The target is the hydrogenase maturation factor HypA from Desulfotomaculum sp.

Target sequence: MHETALIAEVLKTVRQSALENNLPKVTKIKLAIGKLSMALPEALIFAFQVLKKGTICEEAELEIESKEIILQCLDCTQEFRSQDYNFSCPFCARSRIKIIQGRELHIISFEGEENELGSNCGSTLIKSQ

Starting binder sequence: GKKTIKFKPPYSLLTPLQLLERLLRILLLIVAKGSDQSENFINLIKNNFEFEGHSATVEMRVEKLGDSNKVRVTFDYSLDGKPYTKIEIVEVEQ

Co-folded model of the target and the binder:
């Protein structure tokens, strides 16, 4: 359910940008997803397959760039990666933590296609070949 | 032809509170996997987090429910001084 709302917002944003850039078709959407977002890639992909239907994104693929959790202890200042979602400092055992990376949930980019009928406006008969 | 449109970070789809509540889901998964903390009913996790100019606290308490494999997990958490509570029932694997 929450992944559905996330994908709906992604599609809304991409569709608006595609319209502003005169792109009638979207072929790829790239997201950055931090592991702290708890947005599961499989659930995002499923929601995408459902919600893209009947839109300019219908033939688009979703690419997910996963971001690992990087933390900094506020007491001893050491940076560390969180293994198995442990939020205690492995150096001093304290639990005062700054989140450096892993909270990402945003659109990196999308790719669109221009329609070949656009500026030529011609008959399909002519084609030059 | 193809055209790529890039978005400038940080375009985030989560509010600070939404991020904090997703951290609670992570802690629930840790509890569900089974843990050496099963006898500590007061505090399994007690964390302070800083992110994006916000300050948060999370206190998690785990209480075994009878002779079952179920536990009650209580979160007392705050974001920028505003308190919240959430209670969940979780089955522990084992």
């Amino acid at each position: 359910m929450h992944e559905t709302a996330l994908i709906a917002e992604v599609l809304k944003t991409v569709r608006q940008s595609a319209l502003e850039n005169n792109l009638p078709k979207v072929t790829k959407i790239k997201l950055a997803i931090g592991k702290l977002s708890m947005a599961l890639p499989e659930a995002l992909i499923f929601a995408f397959q459902v919600l893209k239907k009947g839109t300019i994104c219908e033939e688009a693929e979703l690419e997910i760039e996963s971001k690992e959790i990087i933390l900094q202890c506020l007491d001893c200042t050491q940076e560390f990666r969180s293994q198995d979602y442990n939020f205690s400092c492995p150096f001093c055992a304290r639990s005062r933590i700054k989140i450096i990376q892993g909270r990402e949930l945003h659109i990196i980019s999308f790719e669109g296609e221009e329609n070949e009928l656009g500026s030529n406006c011609g008959s399909t008969l002519i084609k030059s070949q | 032809g193809k055209k790529t449109i890039k978005f400038k970070p940080p375009y985030s789809l989560l509010t600070p509170l939404q991020l904090l509540e997703r951290l609670l889901r992570i802690l629930l998964l840790i509890v569900a996997k089974g843990s050496d903390q099963s006898e500590n009913f007061i505090n399994l996790i007690k964390n302070n987090f800083e992110f994006e100019g916000h300050s948060a606290t999370v206190e998690m308490r785990v209480e075994k429910l009878g002779d079952s494999n179920k536990v009650r997990v209580t979160f007392d958490y705050s974001l920028d001084g505003k308190p919240y509570t959430k209670i969940e029932i979780v089955e522990v694997e084992q």

Nothing here is measured in a lab: every structure and every outcome is a computed prediction.

## Variant 1: L27M

Leu27, in the binder's first helix, rests against the target's Phe87. Changing it to methionine is predicted to be harmless but no help, so the starting design remains the reference, the best design so far. Met27 only grazes Phe87, which suggests that this particular contact contributes little.

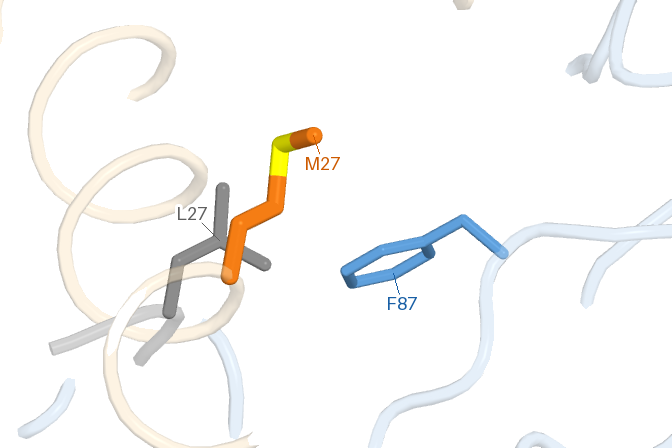
L27M beside the target's Phe87, with the old side chain in gray, the new one in orange and the target in blue. Throughout, dashed lines are the polar contacts of just the one model drawn; a bond that most other predictions lack is treated as absent in the text.

## Variant 2: R22L+I26F

In the same helix, Arg22 hydrogen-bonds to the backbone of the target's Ser37, while Ile26 lies against the target's Leu36, Met38, Tyr85 and Phe87. The variant comes out ahead in the prediction and becomes the reference.

Leu22 loses the hydrogen bond but touches the target's Ser37 and Leu105. Phe26 keeps the neighbors of isoleucine, and its larger ring may fill this hydrophobic patch better. The binder also shifts on the target, and neither mutation can be credited alone.

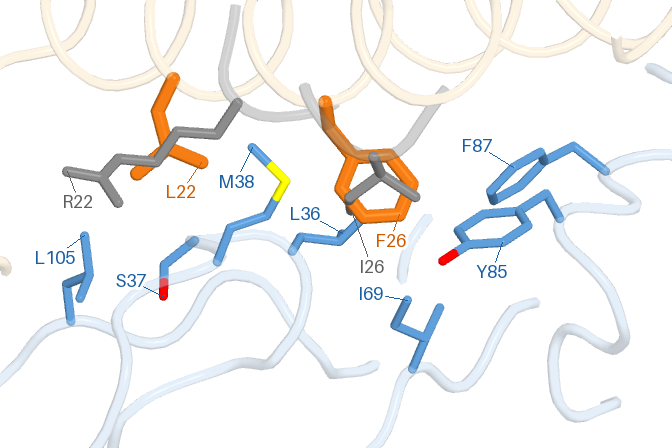
R22L+I26F among the target's Leu36, Ser37, Met38, Tyr85, Phe87 and Leu105.

## Variant 3: F26I+L29E

The binder's Phe26 occupies that hydrophobic patch, and Leu29, a turn further along, touches the target's Met38 and Tyr85. Together the mutations are predicted to weaken binding sharply, and both are dropped. Ile26 does not reach the target's Phe87, and Glu29 only skims Met38. Losing the ring and placing a charge beside nonpolar groups could both contribute.

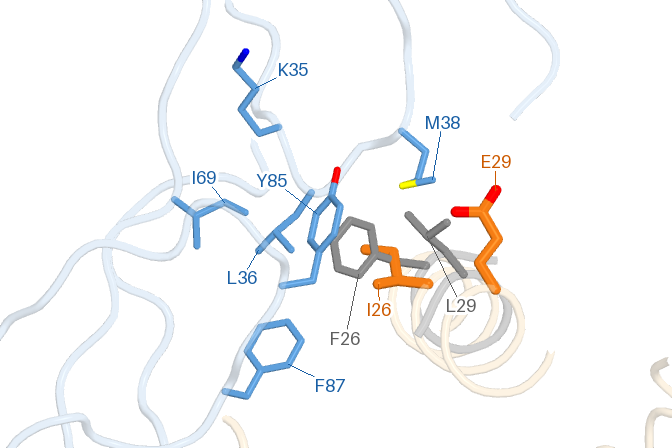
F26I+L29E near the target's Leu36, Met38, Tyr85 and Phe87.

## Variant 4: N48S+F51E

In the binder's second helix, Asn48 contacts the target's Ile99 and Arg103, and Phe51 leans on the target's Lys98. This pair is predicted to boost binding and is carried forward.

Ser48 makes only faint contact with the same neighbors, while Glu51 forms a salt bridge with Lys98. A carboxylate plausibly suits that lysine better than a ring does, although the serine's share is not isolated.

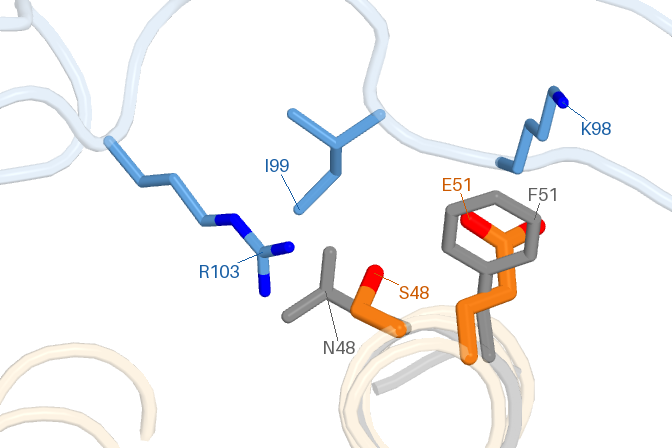
N48S+F51E with the target's Lys98, Ile99 and Arg103.

## Variant 5: Q37L

Gln37, in the binder's second helix, touches the target's Asn86 and hydrogen-bonds to the backbone of the neighboring Phe87. Leucine here is predicted to be very damaging, and the reference stands.

Leu37 still meets Asn86, but its hydrocarbon side chain cannot form a hydrogen bond. Since this is the only mutation, the lost bond is the likeliest cause, though the binder's Ile30 also loses contact with the target's Phe87.

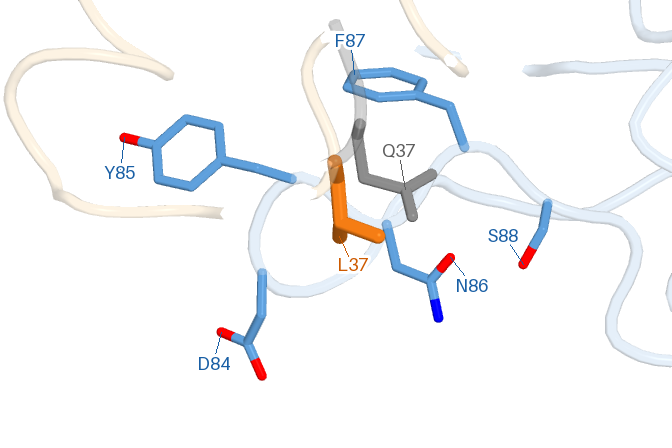
Q37L beside the target's loop from Asp84 to Ser88.

## Variant 6: L13Y+F26Q

Leu13, in a binder loop, nestles among the target's Leu6, Glu9, Val10, Leu105, His106 and Ile107, with a backbone hydrogen bond to Leu105. The binder's Phe26 covers its patch, here including the target's Ile69. The variant falls far behind in the prediction and is discarded.

Tyr13 loses the backbone bond and the contacts with Leu6, Val10 and Leu105, while Gln26 retains only the target's Leu36 and Met38. Tyrosine may be too bulky for its site, and glutamine too polar.

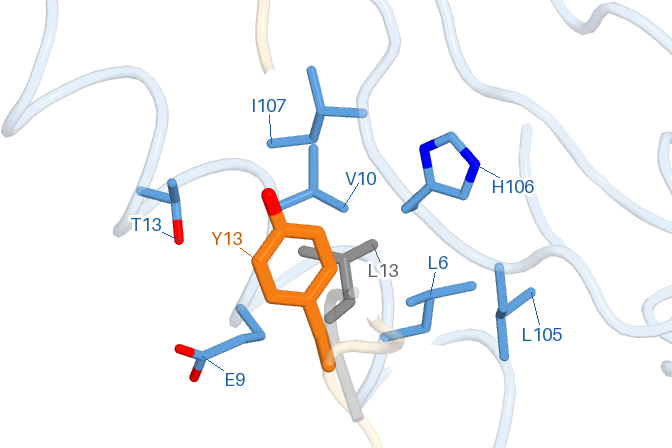
L13Y among the target's Leu6, Glu9, Val10, Thr13, Leu105 and Ile107.

## Variant 7: I5F

Ile5, on the binder's first strand, pairs through its backbone with the target's Phe110 and touches that residue along with the target's Asn21 and Leu23. Phenylalanine is predicted to be tolerated, without gain, so the reference keeps isoleucine. Phe5 preserves all these contacts, suggesting room for a larger side chain but little to earn from it.

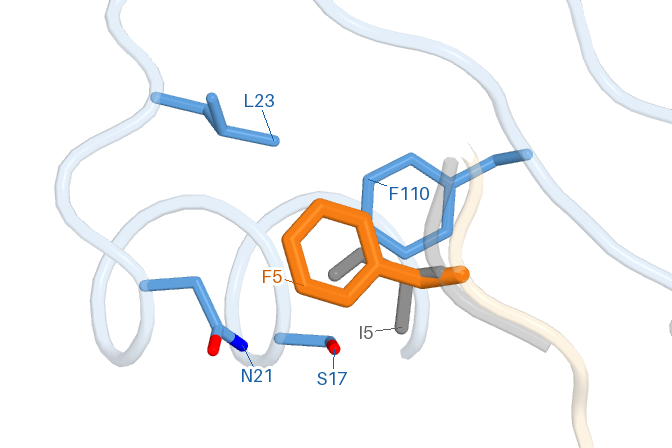
I5F next to the target's Ser17, Asn21, Leu23 and Phe110.

## Variant 8: F26L+L44F

The binder's Phe26 spans the target's Leu36, Met38, Ile69, Tyr85 and Phe87, while Leu44, in its second helix, meets the target's Leu71, Ile97 and Ile99. The combination is predicted to be severely harmful and is not kept. The binder cannot be placed on the target reliably, so there are no new contacts to explain the result or divide the blame.

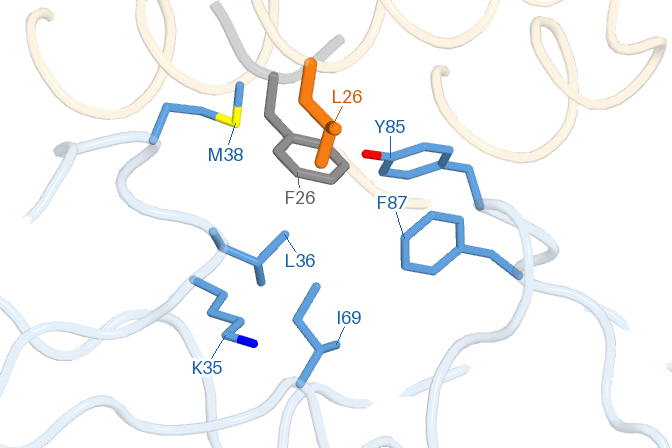
F26L with the target's Leu36, Met38, Ile69, Tyr85 and Phe87.

## Variant 9: K6E+L29A

Lys6, on the binder's first strand, just brushes the target's Ile108 and Ser109. The binder's Leu29 sits against the target's Met38 and Tyr85. These mutations are predicted to be advantageous, and both enter the reference.

Glu6 is as peripheral as the lysine, and Ala29 keeps Met38 but gives up Tyr85. The contacts do not explain the gain, though a large side chain at position 29 appears unnecessary.

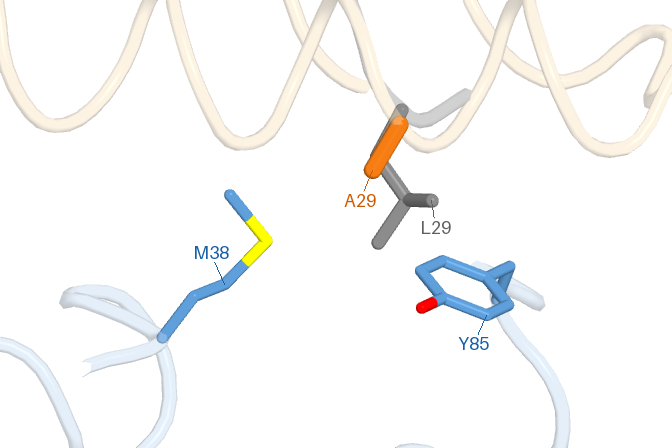
L29A beside the target's Met38 and Tyr85.

## Variant 10: Q37V+F41M

The binder's Gln37 touches the target's Asn86 and Phe87, hydrogen-bonding to the latter's backbone. One helical turn away, Phe41 contacts the target's Leu36 and Phe87. Replacing both is predicted to diminish binding greatly, so the reference is unchanged.

Val37 has no lasting contact with the target, and Met41 keeps only Phe87. The lost hydrogen bond echoes variant 5, but removing the ring at position 41 may add to the cost.

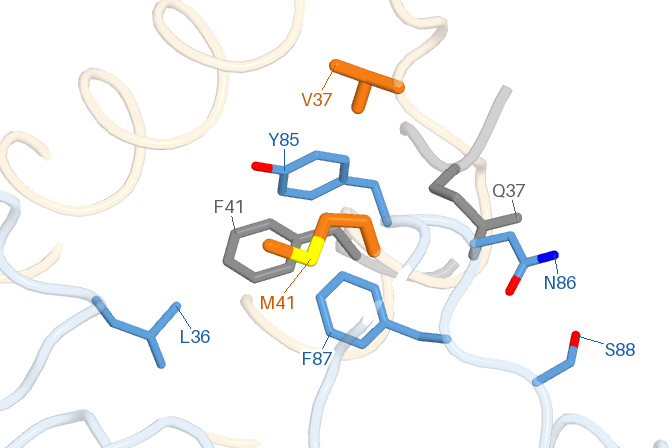
Q37V+F41M near the target's Leu36, Asn86 and Phe87.

## Variant 11: L44I+S48D

The binder's Leu44 lies against the target's Leu71, Phe87, Ile97 and Ile99, and the binder's Ser48 hydrogen-bonds to the backbone of that Ile99. The variant comes out level in the prediction and is not adopted.

Ile44 loses Leu71, while Asp48 trades the hydrogen bond for a salt bridge with the target's Arg103. Gains and losses may cancel: a new salt bridge does not guarantee a better design.

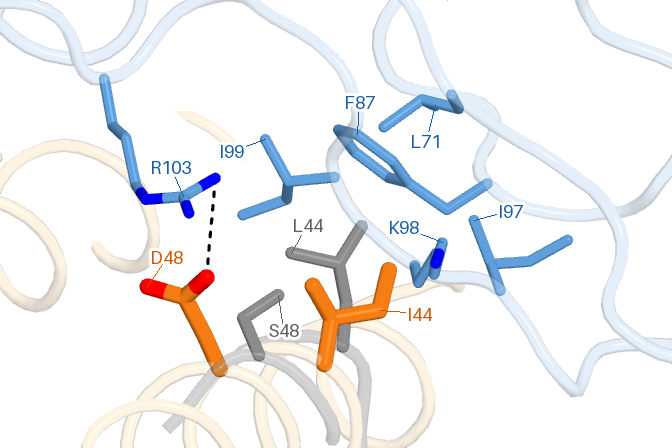
L44I+S48D with the target's Leu71, Phe87, Ile97, Ile99 and Arg103.

## Variant 12: I30E+F41R

From the binder's first helix, Ile30 touches the target's Tyr85 and Phe87; from the second, Phe41 touches the target's Leu36 and Phe87. The prediction puts this variant far behind the reference, which stays.

Glu30 scarcely reaches Tyr85. Arg41 gains a hydrogen bond to the Tyr85 backbone but loses Leu36. Charged groups are costly to strip of water, and this hydrophobic surface probably offers too little in return.

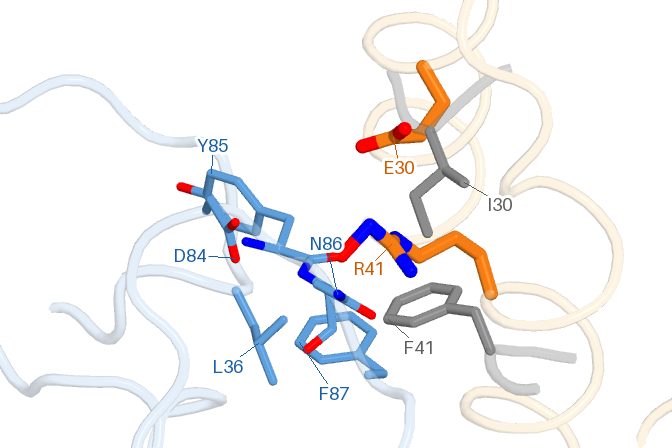
I30E+F41R around the target's Leu36, Tyr85 and Phe87.

## Variant 13: L22R

The binder's Leu22 contacts the target's Ser37 and Leu105, and this mutation restores the starting arginine. It is predicted to strengthen binding, giving a new reference.

Arg22 keeps both contacts and hydrogen-bonds to the backbones of the target's Met1 and Ser37. Its long stem seems to do the packing of leucine while its tip adds polar bonds. In hindsight, I26F probably drives the gain in variant 2, although other positions have since changed.

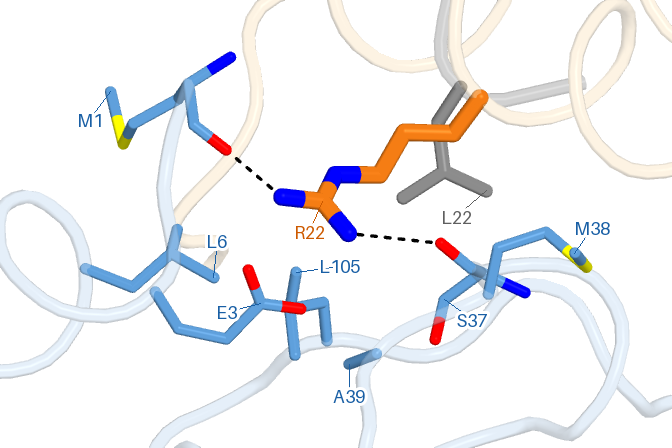
L22R near the target's Met1, Ser37 and Leu105.

## Variant 14: I5V+L14E

The binder's Ile5 touches the target's Asn21, Leu23 and Phe110, and the binder's loop residue Leu14 rests on the target's Leu105. The pair is predicted to be harmful and is left out.

Val5 maintains the strand pairing but no longer reaches Leu23, and Glu14 still meets Leu105, now bringing a charge next to it. Either change could make the hydrophobic contact less favorable.

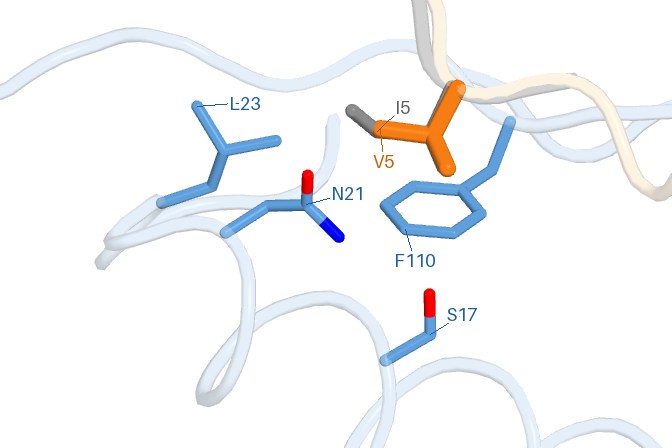
I5V beside the target's Asn21, Leu23 and Phe110.

## Variant 15: F26I+L44F

The binder's Phe26 sits in its usual patch, and its Leu44 contacts the target's Phe87, Ile97, Lys98 and Ile99. Binding is predicted to weaken greatly, and neither mutation is retained.

Ile26 loses the target's Ile69 and Phe87, while Phe44, despite its size, loses Ile97 and Lys98. Moving the ring from one helix to the other seems to spoil the fit at both sites, though their separate costs are unknown.

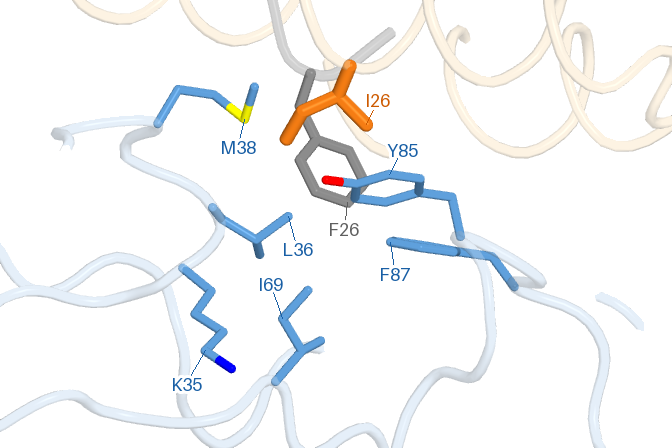
F26I among the target's Leu36, Met38, Ile69, Tyr85 and Phe87.

## Variant 16: L13R+I30F

The binder's Leu13 touches the target's Glu9, Val10, Leu105 and Ile107, and the binder's Ile30 meets the target's Tyr85 and Phe87. These changes are predicted to be highly damaging, so the reference holds.

Arg13 forms a salt bridge with Glu9 and a hydrogen bond with the target's Thr13, but leaves Val10 and Ile107. Phe30 keeps the same partners. The polar bonds may not repay the lost hydrophobic packing, or the new ring may crowd its site.

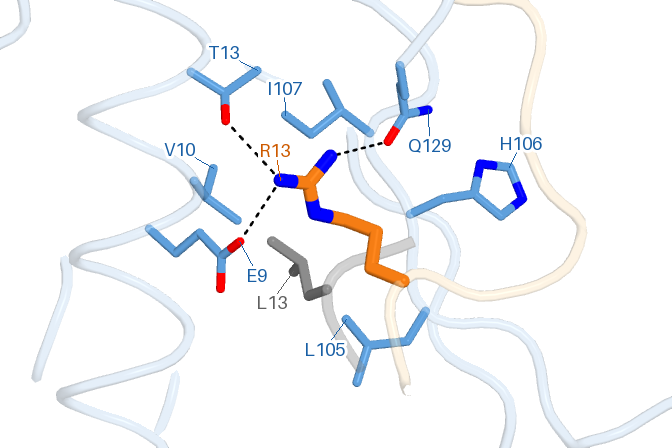
L13R with the target's Glu9, Val10, Thr13, Leu105 and Ile107.

## Variant 17: F26V

Here the binder's Phe26, which touches the target's Leu36, Met38, Ile69, Tyr85 and Phe87, changes alone. Valine is predicted to diminish binding, and phenylalanine stays.

Val26 falls short of Ile69 and Phe87. Being hydrophobic is apparently not enough: the position seems to need the reach of the ring, consistent with every paired variant that removes it.

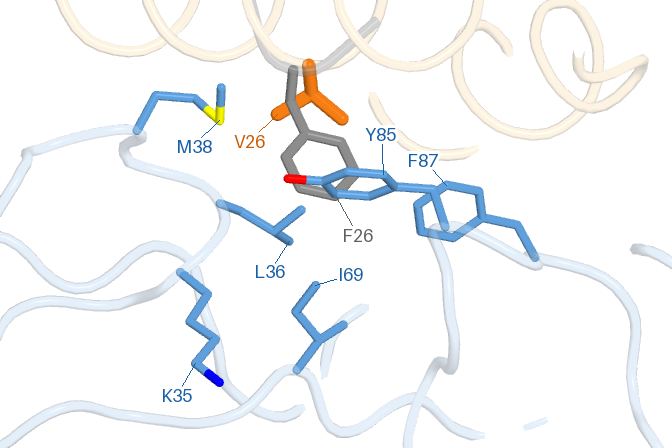
F26V facing the target's Leu36, Met38, Ile69, Tyr85 and Phe87.

## Variant 18: R22M+I30N

The binder's Arg22 hydrogen-bonds to the backbones of the target's Met1 and Ser37, while the binder's Ile30 lies on the target's Tyr85 and Phe87. This variant comes out behind in the prediction and is set aside.

Met22 touches the target's Leu36, Ser37 and Leu105 without those hydrogen bonds, and Asn30 loses Phe87. Both losses plausibly matter, and the first agrees with variant 13.

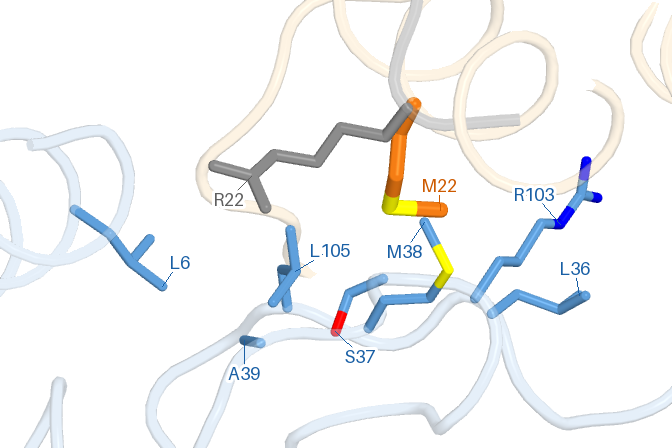
R22M near the target's Leu36, Ser37 and Leu105.

## What HypA wants from a binder

The best design is variant 13, which comes out far ahead of the start in the prediction and has a confidently modelled interface. It carries K6E+I26F+L29A+N48S+F51E, with the original Arg22 restored.

Final binder sequence: GKKTIEFKPPYSLLTPLQLLERLLRFLLAIVAKGSDQSENFINLIKNSFEEEGHSATVEMRVEKLGDSNKVRVTFDYSLDGKPYTKIEIVEVEQ

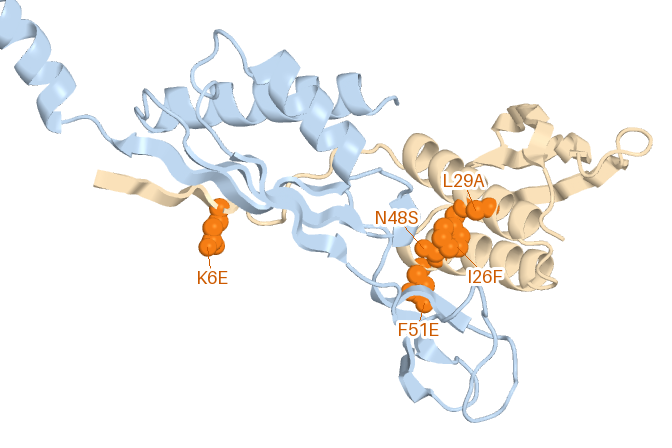
The final complex, with the target in pale blue, the binder in pale orange and the side chains that differ from the start as orange spheres.

The predictions favor a hydrophobic center, with the binder's Phe26 reaching across the target's Leu36, Met38, Ile69, Tyr85 and Phe87. The binder's Ile30, Phe41 and Leu44 also gather around Phe87, and its Leu13 fits a separate site by the target's Val10, Leu105 and Ile107, though these positions are changed only in pairs. The binder's first strand pairs with the target strand containing Phe110, and position 5 accepts isoleucine or phenylalanine.

Around this center, the predictions favor polar side chains that bond to the target's backbone: Arg22 to the target's Met1 and Ser37, and Gln37 to the target's Phe87, each supported by a single mutation. The binder's Glu51, facing the target's Lys98, is favored together with Ser48, as is the binder's Ala29 together with Glu6.

They disfavor smaller or polar side chains at binder position 26 and nonpolar ones at 37. On the less certain evidence of paired mutations, they also disfavor tyrosine at 13, phenylalanine at 44, and charges at the hydrophobic positions 13, 14, 30 and 41, even where a new polar bond forms.